Scientist: The feature that stands out on this target is an isoleucine exposed in the middle of a strand, with a lysine two residues away on each side and acidic residues close by. The target is a DUF4314 domain-containing protein from Eubacteriales, and the binder is a nanobody. Both chains are numbered sequentially from their first residue, so the nanobody numbers follow no antibody scheme.

Target sequence: MAGWKTQAEVAAIRKRYPAGSRIELDYMNEQGMPPGLKGIVKSVDDAGQLHMIWENGRSLALVPGADRFHRLPEPQAEKEAGKEAETEEIER
Starting nanobody, the first reference: QVQLQESGGGLVQPGGSLRLSCAASGDLSGVQAMGWYRQAPGHQRELVAVKTSLGSTLYTESVKGRFTISRDNARKMVYLQMNSLKPEDTAVYYCNALVAVGGGSSTDTRDYWGQGTQVTVSS

Colleague: That isoleucine is Ile40, between Lys38 and Lys42. Every structure and every verdict on binding here is computed; none is measured in an experiment. In the starting model, CDR2 covers Ile40. Leu58 lies against Lys38, Gly39, Ile40, Ile53 and Glu55, while framework Lys64 forms a salt bridge with Glu55. In CDR3, Leu98 rests against Lys42.

Scientist: Take S56G first. Ser56, in CDR2, hydrogen-bonds to the target's Glu74. What happens when that side chain goes?

Colleague: Predicted binding is improved, so this mutant becomes the reference. Gly56 only grazes Arg22, Glu74 and Pro75, but the pose shifts and the binder's Val50 now rests against Ile40. Perhaps the smaller residue lets the loop settle where a nonpolar contact makes up for the lost hydrogen bond.

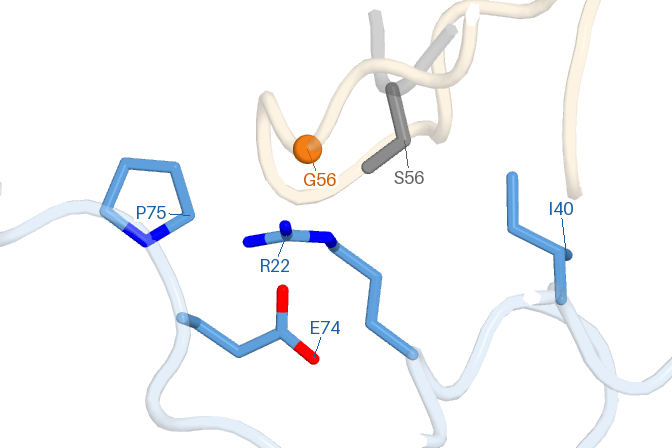
S56G in close-up, with the old side chain gray, the new one orange, and the target's Arg22, Ile40, Glu74 and Pro75 blue. Here and below, any dashes link polar atoms that lie close in one sampled model; the text goes by what most predictions agree on, which may be fewer bonds.

Scientist: Now L58I, a change of shape at the CDR2 leucine that spans Lys38, Gly39, Ile40, Ile53 and Glu55.

Colleague: Predicted binding is reduced, and the reference stays. Ile58 keeps Gly39, Ile40 and Glu55 and adds Arg22, but loses Lys38 and Ile53. The pose moves, and Thr60 no longer hydrogen-bonds to the backbone of Glu55. Both side chains are equally greasy, so the likely issue is shape: leucine seems to fill this spot better.

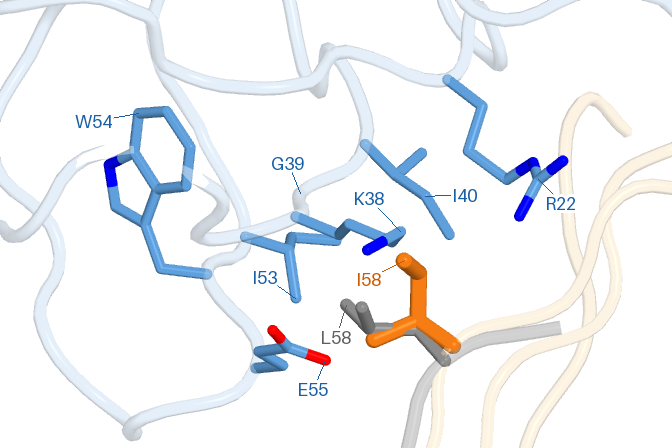
L58I in close-up, with the target's Arg22, Lys38, Gly39, Ile40, Ile53, Trp54 and Glu55.

Scientist: What about T52S? Thr52, also in CDR2, lies against Gly20 and Ile40, and serine drops only a methyl group.

Colleague: Predicted binding is about unchanged, so the replacement isn't kept. Ser52 still meets Gly20 and Ile40, and its side chain adds a hydrogen bond to the backbone of Gly20. In the shifted pose Leu54 gains Gly20, and Thr57 gains a backbone hydrogen bond to Arg22. Against that, Val50 leaves Ile40, and Thr60 and Thr107 lose their hydrogen bonds to Glu55 and Arg14. Gains and losses may simply offset each other.

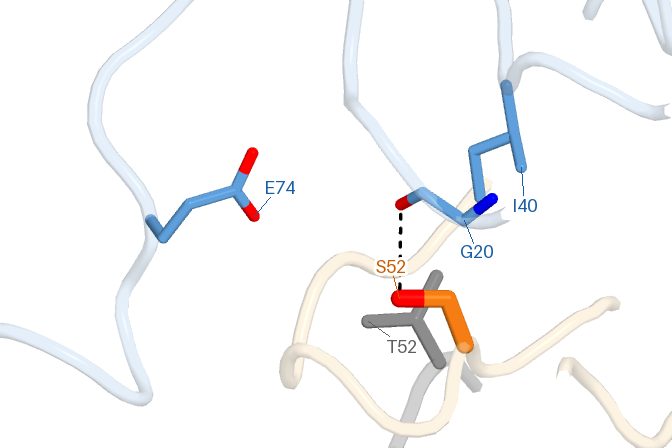
T52S in close-up, with the target's Gly20, Ile40 and Glu74.

Scientist: Back to position 58 with L58F. Could an aromatic ring make more of the nonpolar surface that Leu58 covers around Ile40 and Ile53?

Colleague: Predicted binding is greatly reduced. The model finds no placement it can trust, so there are no new contacts to read. The ring is probably too big for a space that leucine fills.

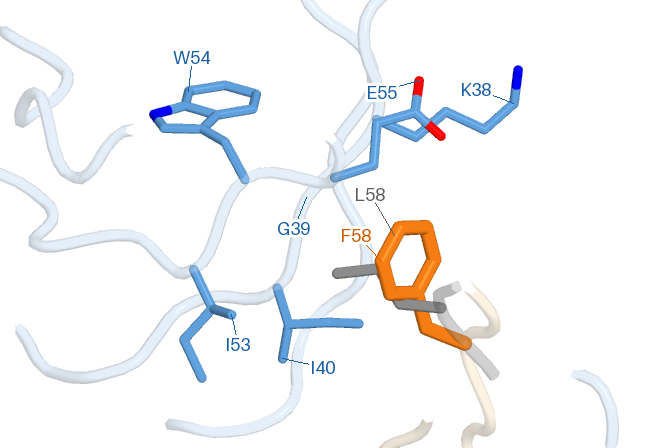
L58F in close-up, with the target's Lys38, Gly39, Ile40, Ile53, Trp54 and Glu55.

Scientist: G56F puts a ring at position 56 instead, where the reference's glycine only brushes Arg22, Glu74 and Pro75.

Colleague: Here too, predicted binding is greatly reduced, and the complex has no reliable placement. Bulk is the plainest suspect, since Gly56 already sits close to the target.

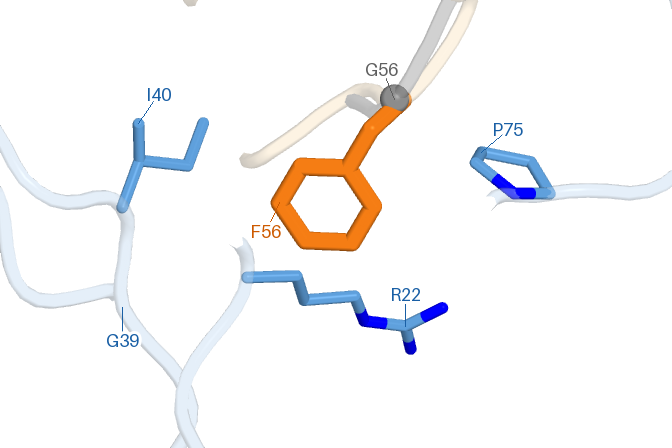
G56F in close-up, with the target's Arg22, Gly39, Ile40 and Pro75.

Scientist: Its neighbor is next: G55L. Gly55 has only a light touch on Pro75, so does a greasy side chain find a partner there?

Colleague: Not in the prediction: binding is greatly reduced, again without a dependable pose. Leucine may be too large here, or the loop may need glycine's flexibility; this mutant can't separate the two.

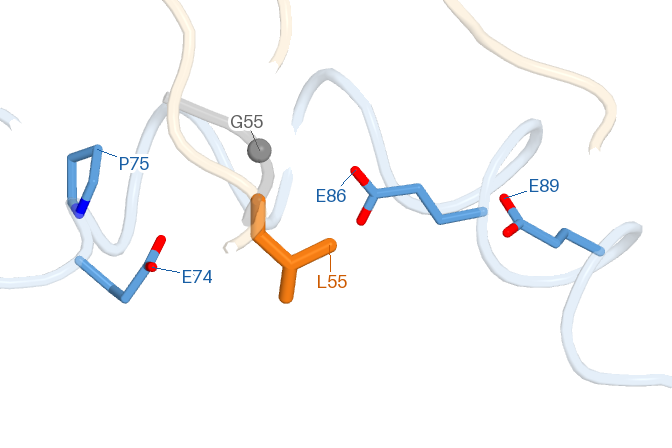
G55L in close-up, with the target's Glu74, Pro75, Glu86 and Glu89.

Scientist: Over to CDR1 and Q32V. Gln32 lies against the target's Ala19.

Colleague: Predicted binding is improved, and Q32V joins S56G in the reference. Val32 meets the same Ala19, and no other contact changes. A likely reason is polarity: valine suits a nonpolar alanine better than glutamine's amide does.

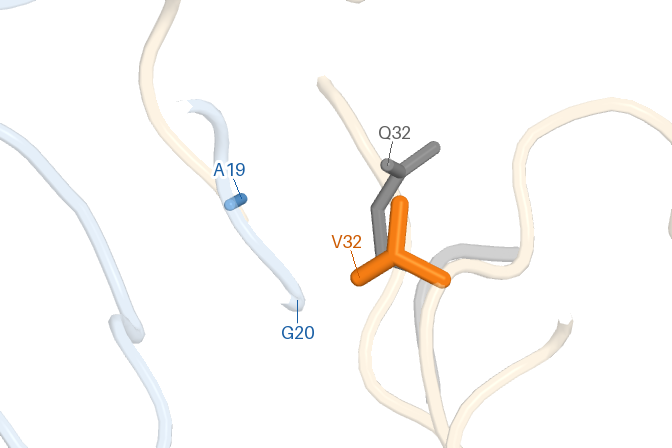
Q32V in close-up, with the target's Ala19 and Gly20.

Scientist: S106D adds a negative charge in CDR3. Ser106 has no steady contact with the target, but Arg14 is nearby.

Colleague: Predicted binding is about unchanged, and the reference stands. The pose shifts, yet Asp106 only skims Arg14. Opposite charges should attract, but no firm salt bridge forms, which may be why nothing is gained.

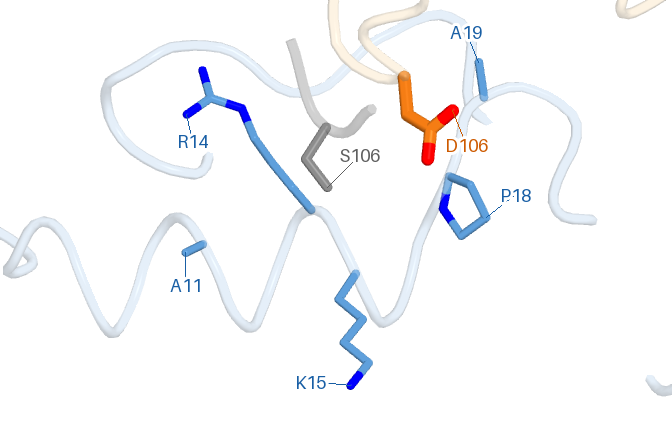
S106D in close-up, with the target's Ala11, Arg14, Lys15, Pro18 and Ala19.

Scientist: G56T tries position 56 with something smaller than phenylalanine and able to hydrogen-bond. The glycine there still has only faint contact with Arg22, Glu74 and Pro75.

Colleague: Predicted binding is greatly reduced, even though Thr56 gains contacts: it rests against Arg22 and Ile40 and hydrogen-bonds to Glu74. The pose shifts, Val50 comes off Ile40, and Thr60 loses its hydrogen bond to the backbone of Glu55. The side chain may win its own contacts by pushing neighbors out of theirs.

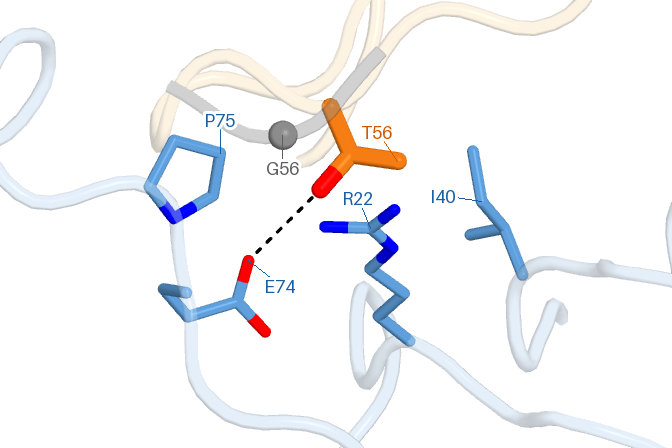
G56T in close-up, with the target's Arg22, Ile40, Glu74 and Pro75.

Scientist: V32F enlarges the CDR1 residue that rests against Ala19. Does more surface help?

Colleague: Predicted binding is about unchanged, so Val32 stays. Phe32 reaches Gly20 and Lys42 as well as Ala19, and Ser106 gains a backbone-to-backbone hydrogen bond with Val44. The site seems to tolerate the ring, but the contacts don't show why the additions count for so little.

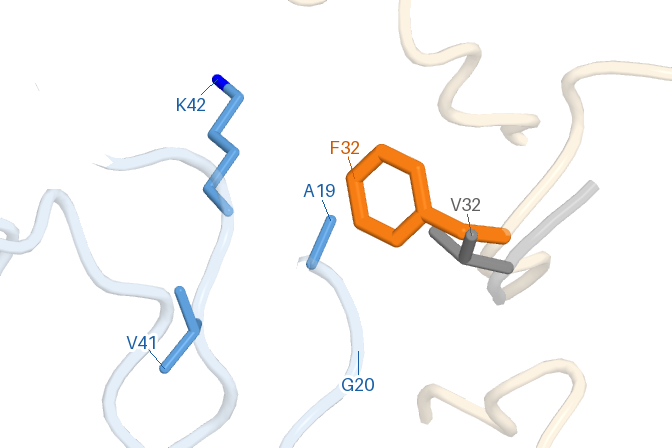
V32F in close-up, with the target's Ala19, Gly20, Val41 and Lys42.

Scientist: T52S again, but now with Val32 in the reference instead of Gln32. In this model Thr52 touches only Ile40.

Colleague: This time predicted binding is greatly improved, and T52S enters the reference. Ser52 lies against Gly20 and Ile40, and its side chain hydrogen-bonds to the backbone of Gly20. The pose shifts: Val50 trades Ile40 for Ile53, Leu54 gains Gly20, and Thr107 gains Asp45. Leu47 leaves Ile53, and Thr60 loses its hydrogen bond to Glu55. Serine's smaller size may allow the closer fit, but it made much the same contacts beside Gln32 without a gain. The benefit may depend on Val32, and the contacts don't explain how.

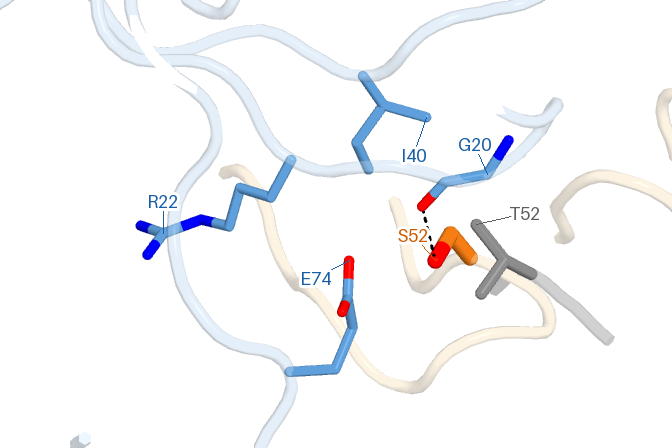
T52S in close-up, with the target's Gly20, Arg22, Ile40 and Glu74.

Scientist: L54Y, then. Leu54, in CDR2, rests against Gly20 and Glu74, and tyrosine would bring a ring and a hydroxyl.

Colleague: Predicted binding is greatly reduced. Tyr54 keeps both contacts and adds Pro18. Elsewhere, Leu47 regains Ile53 and Thr109 hydrogen-bonds to the backbone of Lys42, but Val50 swaps Ile53 for Ile40, Ser52 leaves Ile40 and Thr107 leaves Asp45. The larger ring may disturb the loop around it, though the contact changes alone don't account for so large a drop.

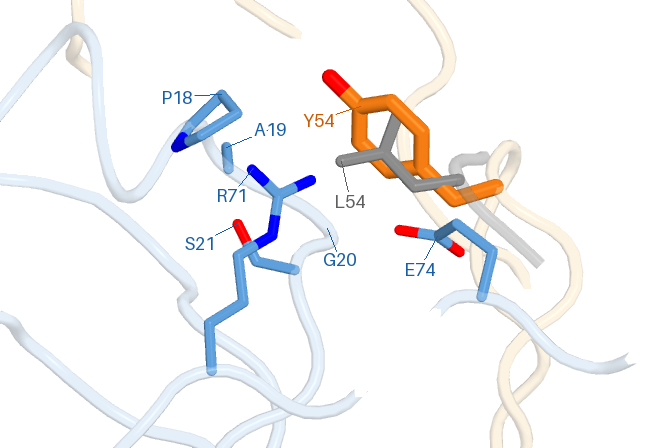
L54Y in close-up, with the target's Pro18, Ala19, Gly20, Ser21, Arg71 and Glu74.

Scientist: G55T revisits the glycine beside Pro75 with a smaller, polar side chain.

Colleague: Predicted binding is greatly reduced. Thr55 rests against Arg22, and its side chain hydrogen-bonds to the backbone of Gly20. Leu47 regains Ile53, while Thr60 and Thr109 hydrogen-bond to the backbones of Glu55 and Lys42. In the shifted pose, however, Val50 leaves Ile53, Ser52 leaves Ile40 and Leu54 leaves Gly20. As with leucine, any side chain here may cost the loop its fit.

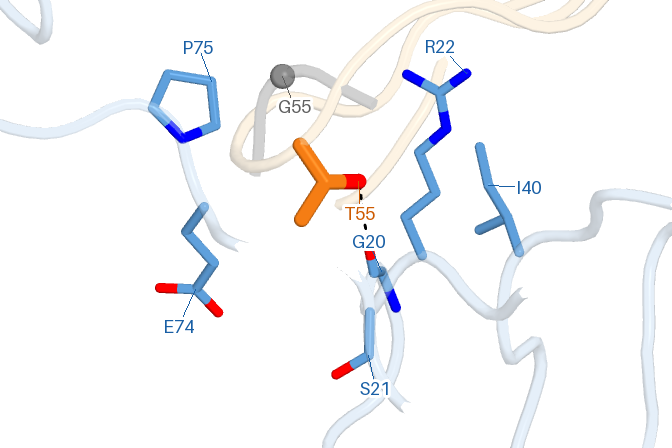
G55T in close-up, with the target's Gly20, Ser21, Arg22, Ile40, Glu74 and Pro75.

Scientist: In CDR3, T107I swaps a polar side chain for a greasy one. Thr107 lies against Asp45.

Colleague: Predicted binding is about unchanged, and the threonine stays. Ile107 keeps the Asp45 contact. A nonpolar side chain has little to offer an acid, which may be why nothing improves.

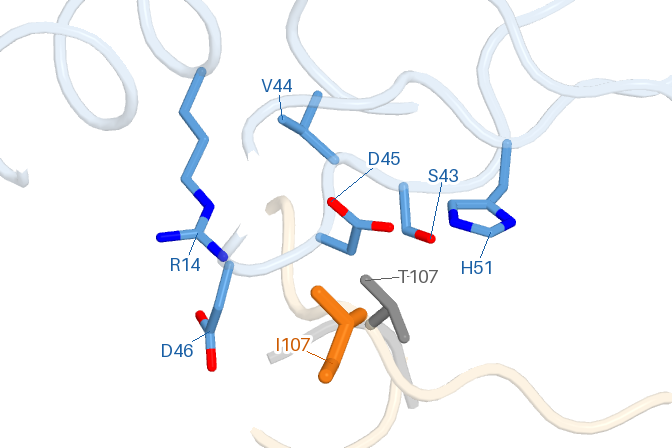
T107I in close-up, with the target's Arg14, Ser43, Val44, Asp45, Asp46 and His51.

Scientist: And T107A, which trims that same side chain back from Asp45?

Colleague: Predicted binding is again about unchanged. Ala107 has no steady contact with the target, so the touch on Asp45 probably contributes little.

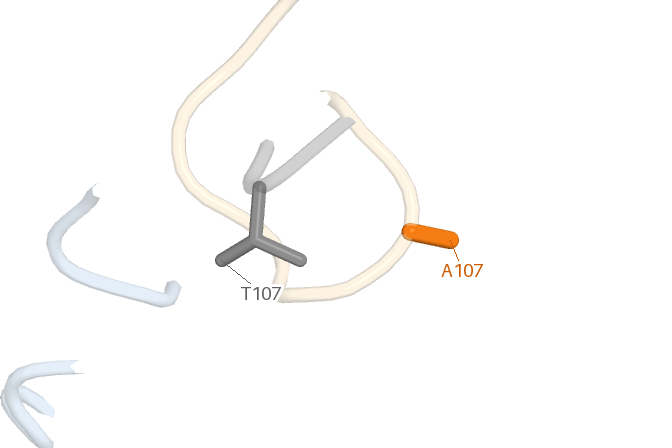
T107A in close-up, with the old binder laid onto the new pose and no target residue close enough to be drawn.

Scientist: S105M puts a long, nonpolar side chain in CDR3, where the backbone of Ser105 hydrogen-bonds to Arg14.

Colleague: Predicted binding is about unchanged, and the reference keeps Ser105. The pose shifts, and Met105 has no steady contact, so even the hydrogen bond to Arg14 is gone. That bond may matter little to the prediction.

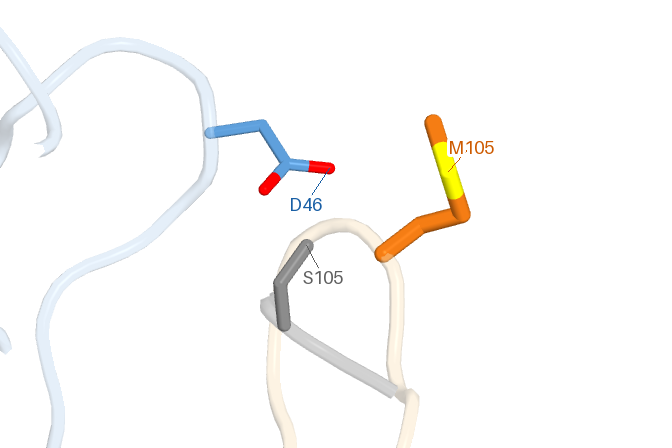
S105M in close-up, with the old binder laid onto the new pose and the target's Asp46.

Scientist: Which design stands at the end?

Colleague: The one carrying S56G, Q32V and T52S. Its predicted binding is greatly improved over the starting nanobody, and the model is confident in the interface.

Final nanobody: QVQLQESGGGLVQPGGSLRLSCAASGDLSGVVAMGWYRQAPGHQRELVAVKSSLGGTLYTESVKGRFTISRDNARKMVYLQMNSLKPEDTAVYYCNALVAVGGGSSTDTRDYWGQGTQVTVSS

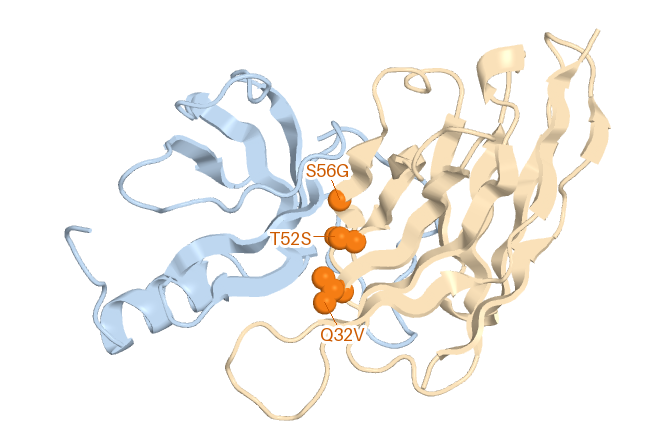
The whole final complex, with the target pale blue, the binder pale orange, and the side chains that differ from the start shown as orange spheres.

Scientist: So what does this target want from a binder?

Colleague: The predictions favor a compact CDR2 over the strand around Ile40. Position 58 wants leucine: isoleucine does worse and phenylalanine much worse. Position 54 favors leucine over tyrosine, the only alternative tried. Positions 55 and 56 want glycine, and extra contacts don't rescue the larger side chains tried there.

Position 52 favors a small hydroxyl residue. Serine beats threonine clearly beside Val32 but not beside Gln32, so that lesson is tied to its partner. Against Ala19, position 32 wants a nonpolar side chain; valine improves on glutamine, and phenylalanine adds nothing further.

In CDR3, the replacements at 105, 106 and 107 change little, so those positions look like poor places to seek gains. Leu98 against Lys42 and the Lys64 salt bridge with Glu55 persist in the final model, but neither is tested by replacement, so their importance is only expected. Above all, avoid bulk in the CDR2 loop, and don't take a longer list of contacts as a sign of stronger predicted binding.